# Designing a Nanobody Against the Flagellar Protein FlbD

A methionine sits on a helix of FlbD, a flagellar protein from Eubacteriales, and offers a binder a greasy side chain with no charge. Beside the helix runs a strand of a different character, with a glutamate at each end and serine, valine and threonine between them. A binder for this site must satisfy both surfaces. The sequence used here may be one domain of the protein.

Target sequence: MIFLTKLDGKEFLLNELMIESVTETPDTVITLSNGHTYIVRESMKELQNKILEYNRRRRRFGRKAAADGQEPLT

Starting nanobody sequence: DVQLVESGGGLVQAGGSLRVSCAASGRTSSLYQMGWFRQAPGKEREFVAAIGLGMEMTYYADSVKGRFTISRDSAKNTVYLQMNSLKPEDTAVYYCAAAKKFYFRSVLRPGNYDYWGQGTQVTVSS

Folding the sequences together gives this model.
Amino acid sequence: MIFLTKLDGKEFLLNELMIESVTETPDTVITLSNGHTYIVRESMKELQNKILEYNRRRRRFGRKAAADGQEPLT
Amino acid sequence: DVQLVESGGGLVQAGGSLRVSCAASGRTSSLYQMGWFRQAPGKEREFVAAIGLGMEMTYYADSVKGRFTISRDSAKNTVYLQMNSLKPEDTAVYYCAAAKKFYFRSVLRPGNYDYWGQGTQVTVSS
């Protein structure tokens, strides 16, 4: 889970594993696998940093990375 | 618009290494993902690897994990596929592809890619 900020300034938690696609034109638009869409204040670079830091923390605690392409969907 | 040009294909012995490149030109600021697909004779085109351009995350097909590495030179809008420990089964035409969105799970779907190169032949001899 990562904290993100909607355009109105309200924070919310997002499960990064649910993210399907991202664009930045110029606002960052996140589309989830369930079809829901969020427009957030974070840049793609900030989003990347949040996802990478979360994944690094999970690896340090021994979380097994899914090697198969469907978990997490690779 | 966007043009993709592959280079670096050729003939290599099994167990050898080869590096292929894909240079993107034109309206490249609209691209958020680049990747590699391959097609062997009589087979369907299959996903090999991908890398995000706005998000530097990498994805690999299970058949190439640990042997292939995708990387990017952001200054040149160029992606590379370093192929190590090559096997005859890796023989294929390798296609570069690029997308206007960064995809997580559906990165393996050819239909999500907006631009394609003409391909470069990689042949691995036993």
């Amino acid at each position: 889970m990562i904290f993100l900020t909607k355009l109105d300034g309200k924070e919310f938690l997002l499960n990064e594993l649910m993210i399907e696609s991202v664009t930045e034109t110029p606002d960052t638009v996140i589309t989830l696998s369930n079809g829901h869409t969020y427009i957030v204040r974070e840049s793609m670079k900030e989003l990347q940093n949040k996802i990478l830091e979360y994944n690094r923390r999970r690896r340090r605690f021994g979380r097994k990375a899914a090697a198969d392409g469907q978990e997490p969907l690779t | 618009d966007v043009q993709l040009v592959e280079s670096g294909g050729g003939l290599v012995q099994a167990g050898g290494s080869l590096r292929v490149s894909c240079a993107a030109s034109g309206r490249t600021s609209s691209l958020y993902q680049m990747g590699w697909f391959r097609q062997a004779p009589g087979k369907e085109r299959e996903f090999v690897a991908a890398i995000g351009l706005g998000m530097e995350m990498t994805y690999y097909a299970d058949s190439v994990k640990g042997r292939f590495t995708i990387s990017r030179d952001s200054a040149k809008n160029t992606v590379y596929l370093q192929m190590n420990s090559l096997k005859p089964e890796d023989t294929a035409v390798y296609y570069c592809a690029a997308a206007k969105k960064f995809y997580f799970r559906s990165v393996l779907r050819p239909g999500n890619y907006d631009y394609w190169g003409q391909g470069t032949q990689v042949t691995v001899s036993s």

The structures are computed, and every effect on binding given here comes from a prediction model, not from a laboratory test.

The methionine is the target's Met44. Its helix also carries Lys45, Leu47, Gln48, Ile51 and Leu52, and the strand runs from Glu20 to Glu24. In the starting nanobody, Tyr32 in CDR1 and Met55 in CDR2 pack on Met44. CDR3 lies along the strand, where the backbones of Phe102 and Phe104 hydrogen-bond with those of the target's Val22 and Glu20. Each step below makes two swaps in the best design so far.

## Step 1: Tyr59His and Tyr103Asp

Tyr59, in CDR2, has no steady contact with the target. Tyr103, in CDR3, packs on the target's Ser21. The swaps put histidine at 59 and aspartate at 103.

With Tyr59His and Tyr103Asp, the binder is expected to bind less tightly, so the starting design remains the best so far. The model settles on no reliable placement for either new side chain. One likely reason is charge: aspartate brings a negative group to a strand that already holds Glu20 and Glu24. The pair was tested together, so the share of each swap is unknown.

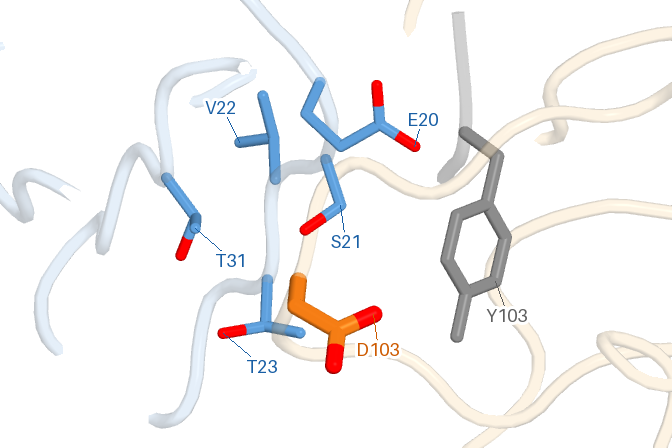
Tyr103Asp in close-up, with the old side chain in gray, the new one in orange and target residues including Glu20, Ser21 and Val22 in blue. Each close-up shows one of several predicted models, with close polar atoms joined by dashes; only those that persist from model to model count as bonds in the text.

## Step 2: Phe104Asn and Arg105Lys

Both residues are in CDR3. Phe104 packs on the target's Ile19, Glu20, Val22 and Ile51, besides its backbone bond with Glu20. Arg105 packs on Leu17 and Met18, and its side chain hydrogen-bonds to the backbone of Leu17 and Ile19.

Once the Phe104Asn and Arg105Lys variant is considered, binding to the target is expected to stay about level with the best design so far, which is kept. The binder shifts its pose. Asn104 keeps Ile19 and the backbone bond with Glu20, and its side chain hydrogen-bonds to the backbone of Glu16, but it loses Val22 and Ile51. Lys105 moves to Leu73. Met55 exchanges Met44 and Leu47 for Lys45 and Asn49, and its backbone, in place of Glu56's, now bonds to Gln48. The gains and losses may roughly cancel.

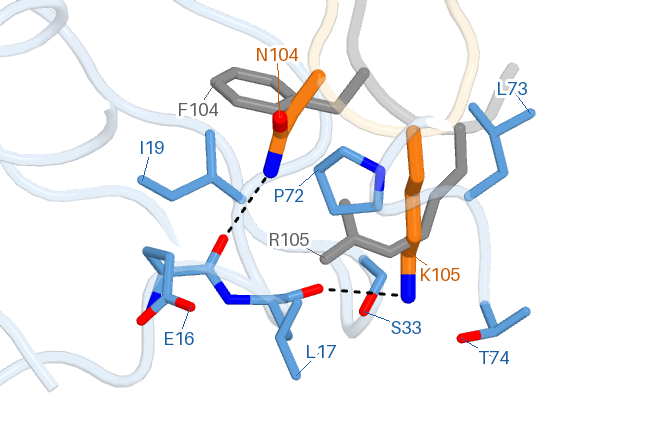
Phe104Asn and Arg105Lys in close-up, near the target's Glu16, Leu17, Ile19 and Leu73.

## Step 3: Phe102Asn and Phe104Asn

Phe104Asn returns, now with a different partner. Phe102, also in CDR3, shares a backbone hydrogen bond with the target's Val22, while Phe104 has the contacts described in step 2.

Phe102Asn and Phe104Asn, when placed in the best design so far, are predicted to shift binding unfavorably, and the design stays as it was. Neither asparagine finds a dependable position. Because Phe104Asn belonged to a level pair in step 2, Phe102Asn may be the costlier swap here, perhaps because asparagine is smaller and more polar than phenylalanine. No variant tests it alone.

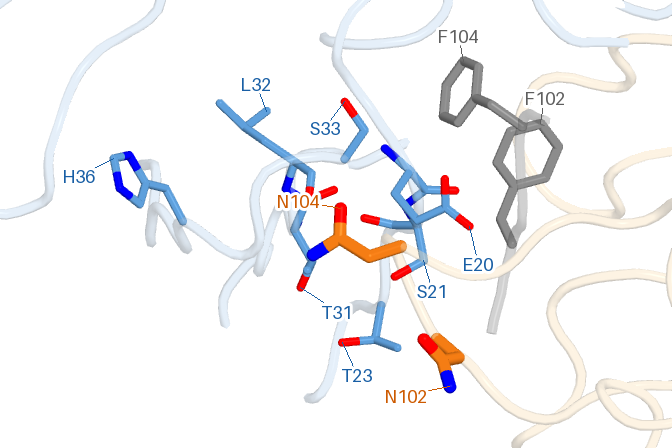
Phe102Asn and Phe104Asn in close-up, with target residues including Glu20, Ser21 and Thr23.

## Step 4: Gly54Ala and Ser106Leu

Gly54, in CDR2, only grazes the target's Met44, Lys45 and Gln48. Ser106, in CDR3, makes a side-chain hydrogen bond to Glu20.

The interface after Gly54Ala and Ser106Leu is predicted to be less stable, so neither swap is carried forward. The model is unsure where both new side chains go. Leucine cannot replace serine's hydrogen bond to Glu20, which may explain part of the loss. What alanine contributes cannot be separated out.

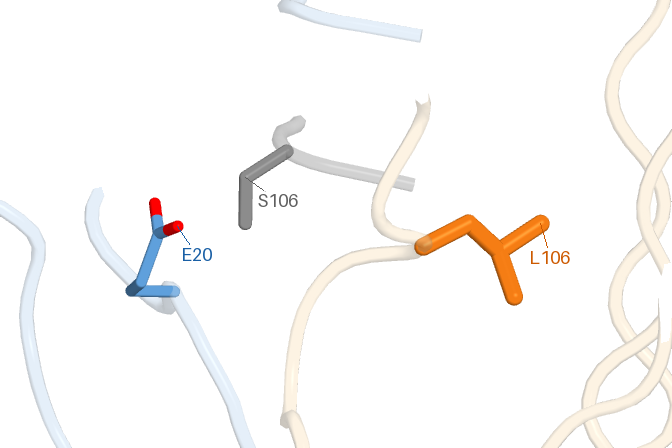
Ser106Leu in close-up, beside the target's Glu20.

## Step 5: Gly54Ile and Glu56Thr

Position 54 changes again, this time to a much larger side chain. Glu56, also in CDR2, meets the target through its backbone, which hydrogen-bonds to Gln48.

The binder is altered by Gly54Ile and Glu56Thr, and its grip on the target is predicted to be greatly tightened. Both swaps are carried forward in a new best design. The pose shifts, and Ile54 now packs on Met44. Thr56 keeps the backbone bond to Gln48 and adds one from its side chain. Isoleucine probably suits Met44 because both are nonpolar, but the gain belongs to the pair.

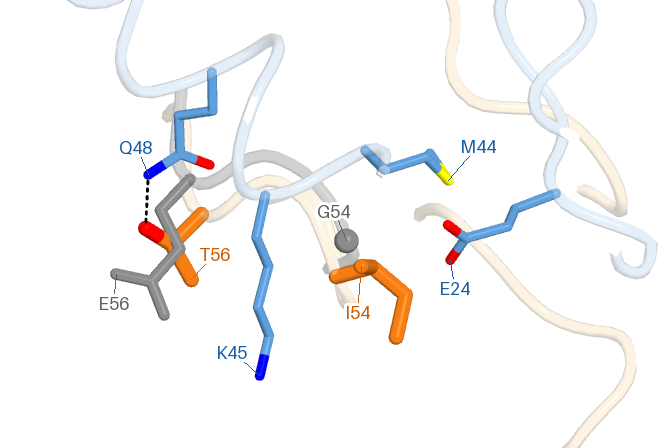
Gly54Ile and Glu56Thr in close-up, near the target's Met44, Lys45 and Gln48.

## Step 6: Ile54Val and Phe102Leu

Ile54 packs on the target's Met44. In the new pose Phe102 packs there too, while keeping its backbone bond with Val22. Both swaps exchange one nonpolar side chain for another.

The Ile54Val and Phe102Leu variant is thought to leave this binder far less able to bind the target, and the best design so far stands. The model cannot place Val54 or Leu102 with confidence. Valine is smaller than isoleucine and leucine lacks an aromatic ring, so Met44 may be less well covered. Which change matters more is not shown.

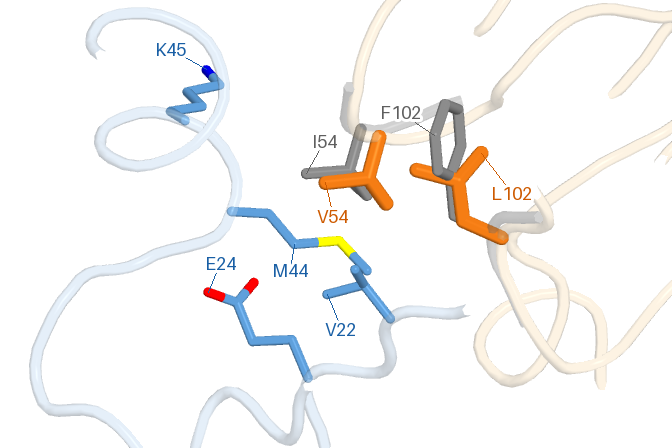
Ile54Val and Phe102Leu in close-up, around the target's Val22 and Met44.

## Step 7: Met57Ala and Phe102Leu

Phe102Leu is tried with a new partner. Met57, in CDR2, packs on the target's Gln48 and Ile51, and Phe102 still touches Val22 and Met44.

With Met57Ala and Phe102Leu, the binder is expected to bind much less tightly, and the best design so far is unchanged. Again the positions of the new side chains are uncertain. Alanine is too small to replace much of methionine's surface, a likely cost against Ile51. Phe102Leu has now been in two pairs with large predicted losses, which makes it suspect without proving it responsible.

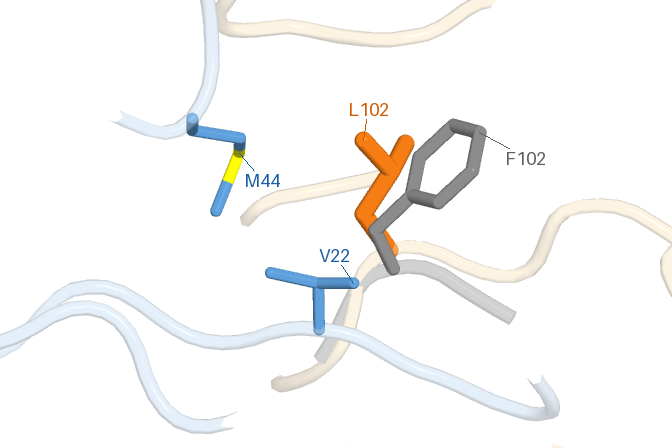
Phe102Leu in close-up, beside the target's Val22 and Met44.

## Step 8: Thr56Gly and Phe104His

Thr56 holds the target's Gln48 through both its backbone and its side chain. Phe104 packs on Ile19, Val22 and Ile51 and shares a backbone bond with Glu20.

Once the Thr56Gly and Phe104His variant is considered, binding is expected to decrease greatly relative to the best design so far, which is kept. Gly56 loses both bonds to Gln48 and only brushes Pro72. His104 keeps Ile19 and the backbone bond with Glu20 and gains a hydrogen bond to Glu16, but it gives up Val22 and Ile51. The pose shifts as well, and Met55 leaves Met44 and Leu47 for Lys45 and Asn49. Glycine has no side chain to bond with Gln48, which probably contributes, though the two swaps cannot be separated.

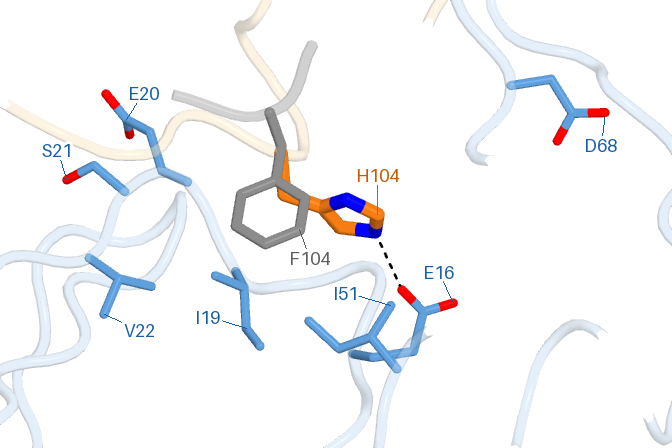
Phe104His in close-up, with target residues including Glu16, Ile19, Glu20 and Ile51.

## Step 9: Tyr32Leu and Met57Phe

Tyr32, in CDR1, packs on the target's Glu24 and Met44, and its side chain hydrogen-bonds to the backbone of Glu24. Met57 packs on Gln48 and Ile51.

Tyr32Leu and Met57Phe, when placed in the best design so far, are predicted to shift binding favorably, and both are carried forward. Leu32 gives up Glu24 but keeps Met44. Phe57 keeps Gln48 and Ile51 and extends to Leu52 and Gly69. Elsewhere, Met55 gains Val22 while Phe104 loses it. The large aromatic side chain at 57 is a plausible source of the gain, but the swaps were tested only together.

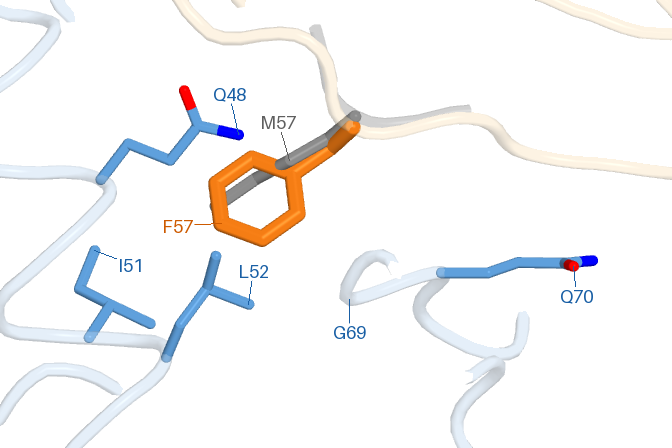
Met57Phe in close-up, near the target's Gln48, Ile51, Leu52 and Gly69.

## Step 10: Phe57Ile and Tyr103His

Phe57 packs on the target's Gln48, Ile51, Leu52 and Gly69. Tyr103 packs on Ser21, as it did at the start.

The interface after Phe57Ile and Tyr103His is predicted to be much less stable, so the best design so far is retained. Ile57 loses all four of Phe57's partners and touches Leu73 instead. His103 still packs on Ser21, and Phe104 gains contacts with Glu20 and Val22, while Met55 loses Val22. The clearest loss is at 57, where isoleucine is probably too small to cover the helix as phenylalanine does.

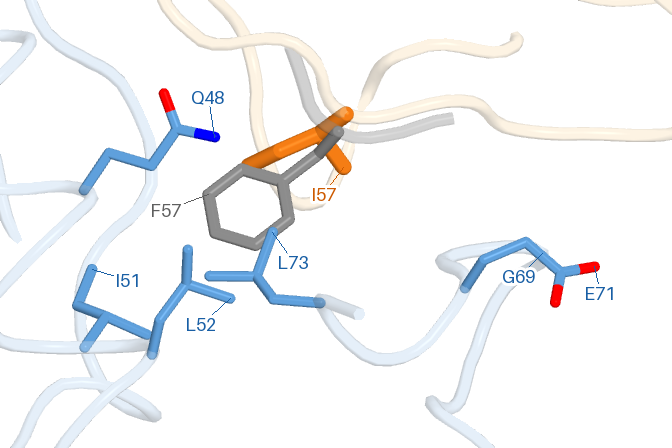
Phe57Ile in close-up, with the target's Gln48, Ile51, Leu52 and Leu73 among the residues drawn.

## Step 11: Met55Thr and Arg105Tyr

Met55 packs on the target's Val22, Met44, Leu47 and Gln48. The side chain of Arg105 hydrogen-bonds to the backbone of Leu17.

The binder is altered by Met55Thr and Arg105Tyr, and its grip on the target is predicted to be greatly loosened. The best design so far does not change. Neither new residue has a trustworthy position. Threonine is smaller and more polar than methionine, so it is probably a poorer match for Met44 and Leu47. The effect of tyrosine at 105 remains open.

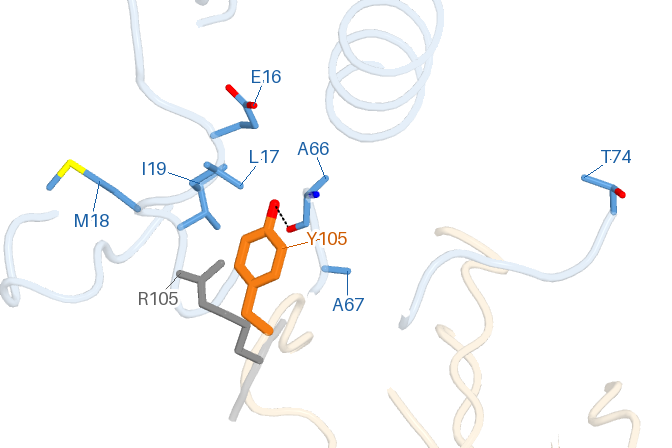
Arg105Tyr in close-up, near the target's Leu17, Met18 and Ile19.

## Step 12: Phe57His and Tyr59Asn

Phe57 has the helix contacts described in step 10. Tyr59, which touched nothing steadily at the start, now packs on the target's Leu73.

The Phe57His and Tyr59Asn variant is thought to leave this binder far less able to bind the target, and it is set aside. His57 retains only a slight touch on Gln48, and Asn59 loses Leu73. Histidine is more polar than phenylalanine, which probably suits Ile51 and Leu52 poorly. Asparagine's smaller size may add to the loss.

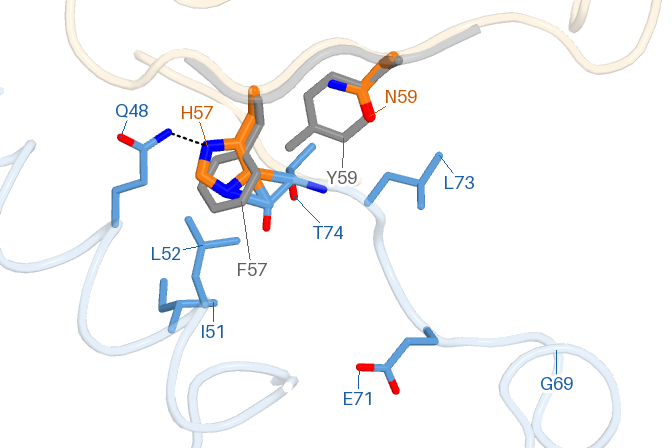
Phe57His and Tyr59Asn in close-up, with target residues including Gln48, Ile51, Leu52 and Leu73.

## Step 13: Leu32Arg and Ser106Arg

Leu32 packs on the target's Met44, and Ser106 hydrogen-bonds to Glu20. The swaps place a positive charge at each position.

With Leu32Arg and Ser106Arg, the binder is expected to bind less tightly, and the best design so far stays in place. Yet contacts are gained: Arg32 keeps Met44 and its side chain bonds to the backbone of Glu24, Arg106 forms a salt bridge with Glu20, and Lys100, Phe104 and Arg105 add contacts along the strand. The one listed loss is Phe102's packing on Met44. The contacts do not clearly explain the result.

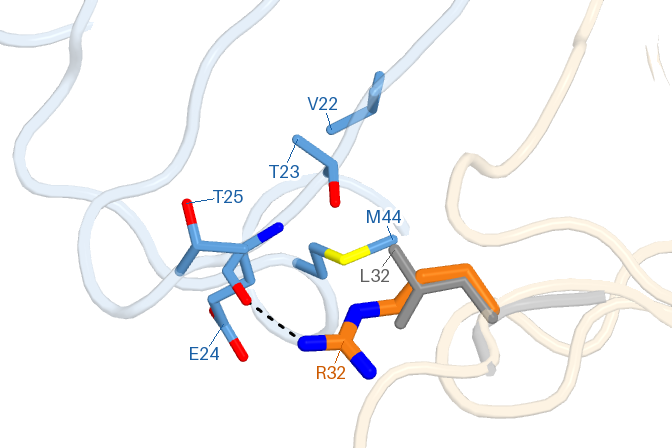
Leu32Arg in close-up, near the target's Thr23, Glu24 and Met44.

## Step 14: Ile54Gln and Val107Ile

Ile54 packs on the target's Met44. Val107, late in CDR3, only skims Leu73.

Once the Ile54Gln and Val107Ile variant is considered, binding is expected to decrease greatly relative to the best design so far, which is kept. The model commits to no position for either residue. Glutamine's polar side chain is probably a poor partner for Met44, though Val107Ile may also play a part.

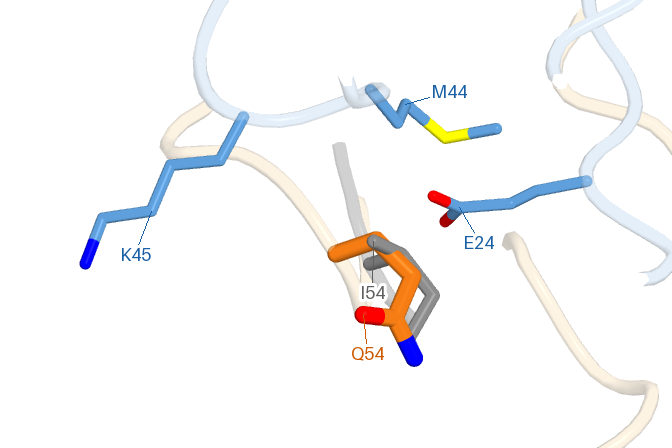
Ile54Gln in close-up, near the target's Met44 and Lys45.

## Step 15: Arg105Pro and Leu108Ile

Arg105's side chain hydrogen-bonds to the backbone of the target's Leu17. Leu108, at the end of CDR3, packs on Leu73.

Arg105Pro and Leu108Ile, when placed in the best design so far, are predicted to shift binding favorably, and both are carried forward. Neither Pro105 nor Ile108 has a steady contact with the target. Phe104 and Val107 each gain packing on Glu20. These small gains do not fully account for the improvement, but the lost contacts appear to be dispensable.

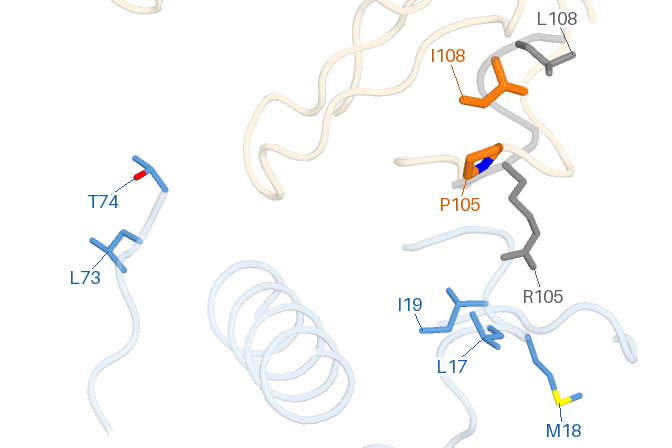
Arg105Pro and Leu108Ile in close-up, near the target's Leu17, Met18, Ile19 and Leu73.

## Step 16: Phe57Tyr and Val107Phe

Phe57 packs on the target's Gln48, Ile51 and Leu52, and Val107 now packs on Glu20.

The interface after Phe57Tyr and Val107Phe is predicted to be much less stable, so neither swap is kept. Both new side chains lack a settled position. Tyrosine adds a polar hydroxyl that may sit badly near Ile51 and Leu52, and phenylalanine is much larger than valine. The pair does not show which matters more.

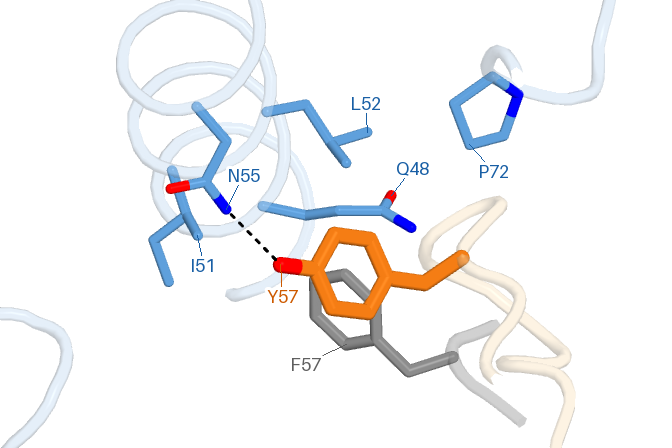
Phe57Tyr in close-up, with target residues including Gln48, Ile51 and Leu52.

## The final design

The best design overall is the one reached in step 15. It carries Tyr32Leu, Gly54Ile, Glu56Thr, Met57Phe, Arg105Pro and Leu108Ile, and it is predicted to bind far better than the start.

Final nanobody sequence: DVQLVESGGGLVQAGGSLRVSCAASGRTSSLLQMGWFRQAPGKEREFVAAIGLIMTFTYYADSVKGRFTISRDSAKNTVYLQMNSLKPEDTAVYYCAAAKKFYFPSVIRPGNYDYWGQGTQVTVSS

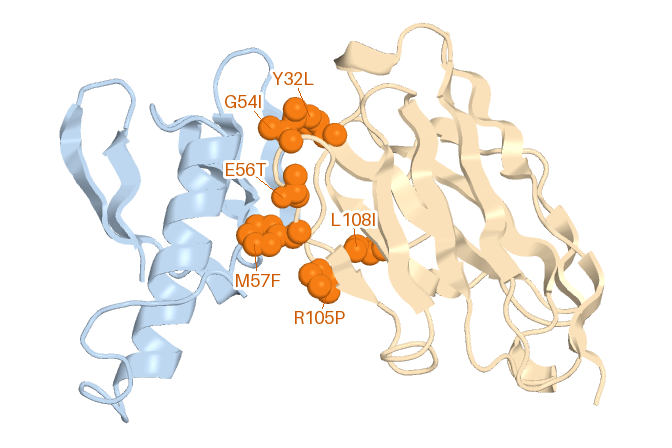
The whole final complex, with the target in pale blue, the binder in pale orange and the side chains that differ from the start as orange spheres.

## What this target wants from a binder

The predictions favor a nonpolar CDR2 against the helix. Position 54 does best with isoleucine, which packs on Met44; pairs that put alanine, valine or glutamine there all fare worse. Position 55 keeps methionine, which reaches Val22, Met44, Leu47 and Gln48. Position 57 favors phenylalanine over Ile51 and Leu52, since pairs with alanine, isoleucine, histidine or tyrosine all lose heavily. Between them, threonine at 56 holds Gln48 through both backbone and side chain. At 59, tyrosine is the safer choice.

CDR3 should keep its backbone pairing with Val22 and Glu20. Phenylalanine is favored at 102, where asparagine and leucine appear only in losing pairs. At 104 phenylalanine is also preferred, less firmly, because asparagine there was once part of a level pair. Tyrosine at 103 and serine at 106 were never bettered. Proline at 105 and isoleucine at 108 are favored as a pair, for reasons the contacts leave unclear.

In CDR1, leucine at 32 is enough to cover Met44.

The things to avoid are small or polar side chains facing Met44, Ile51 and Leu52, and negative charge beside Glu20. Extra polar contacts are no guarantee either, as the two arginines of step 13 show. Because every step changed two residues, each of these lessons is a lead to test one swap at a time.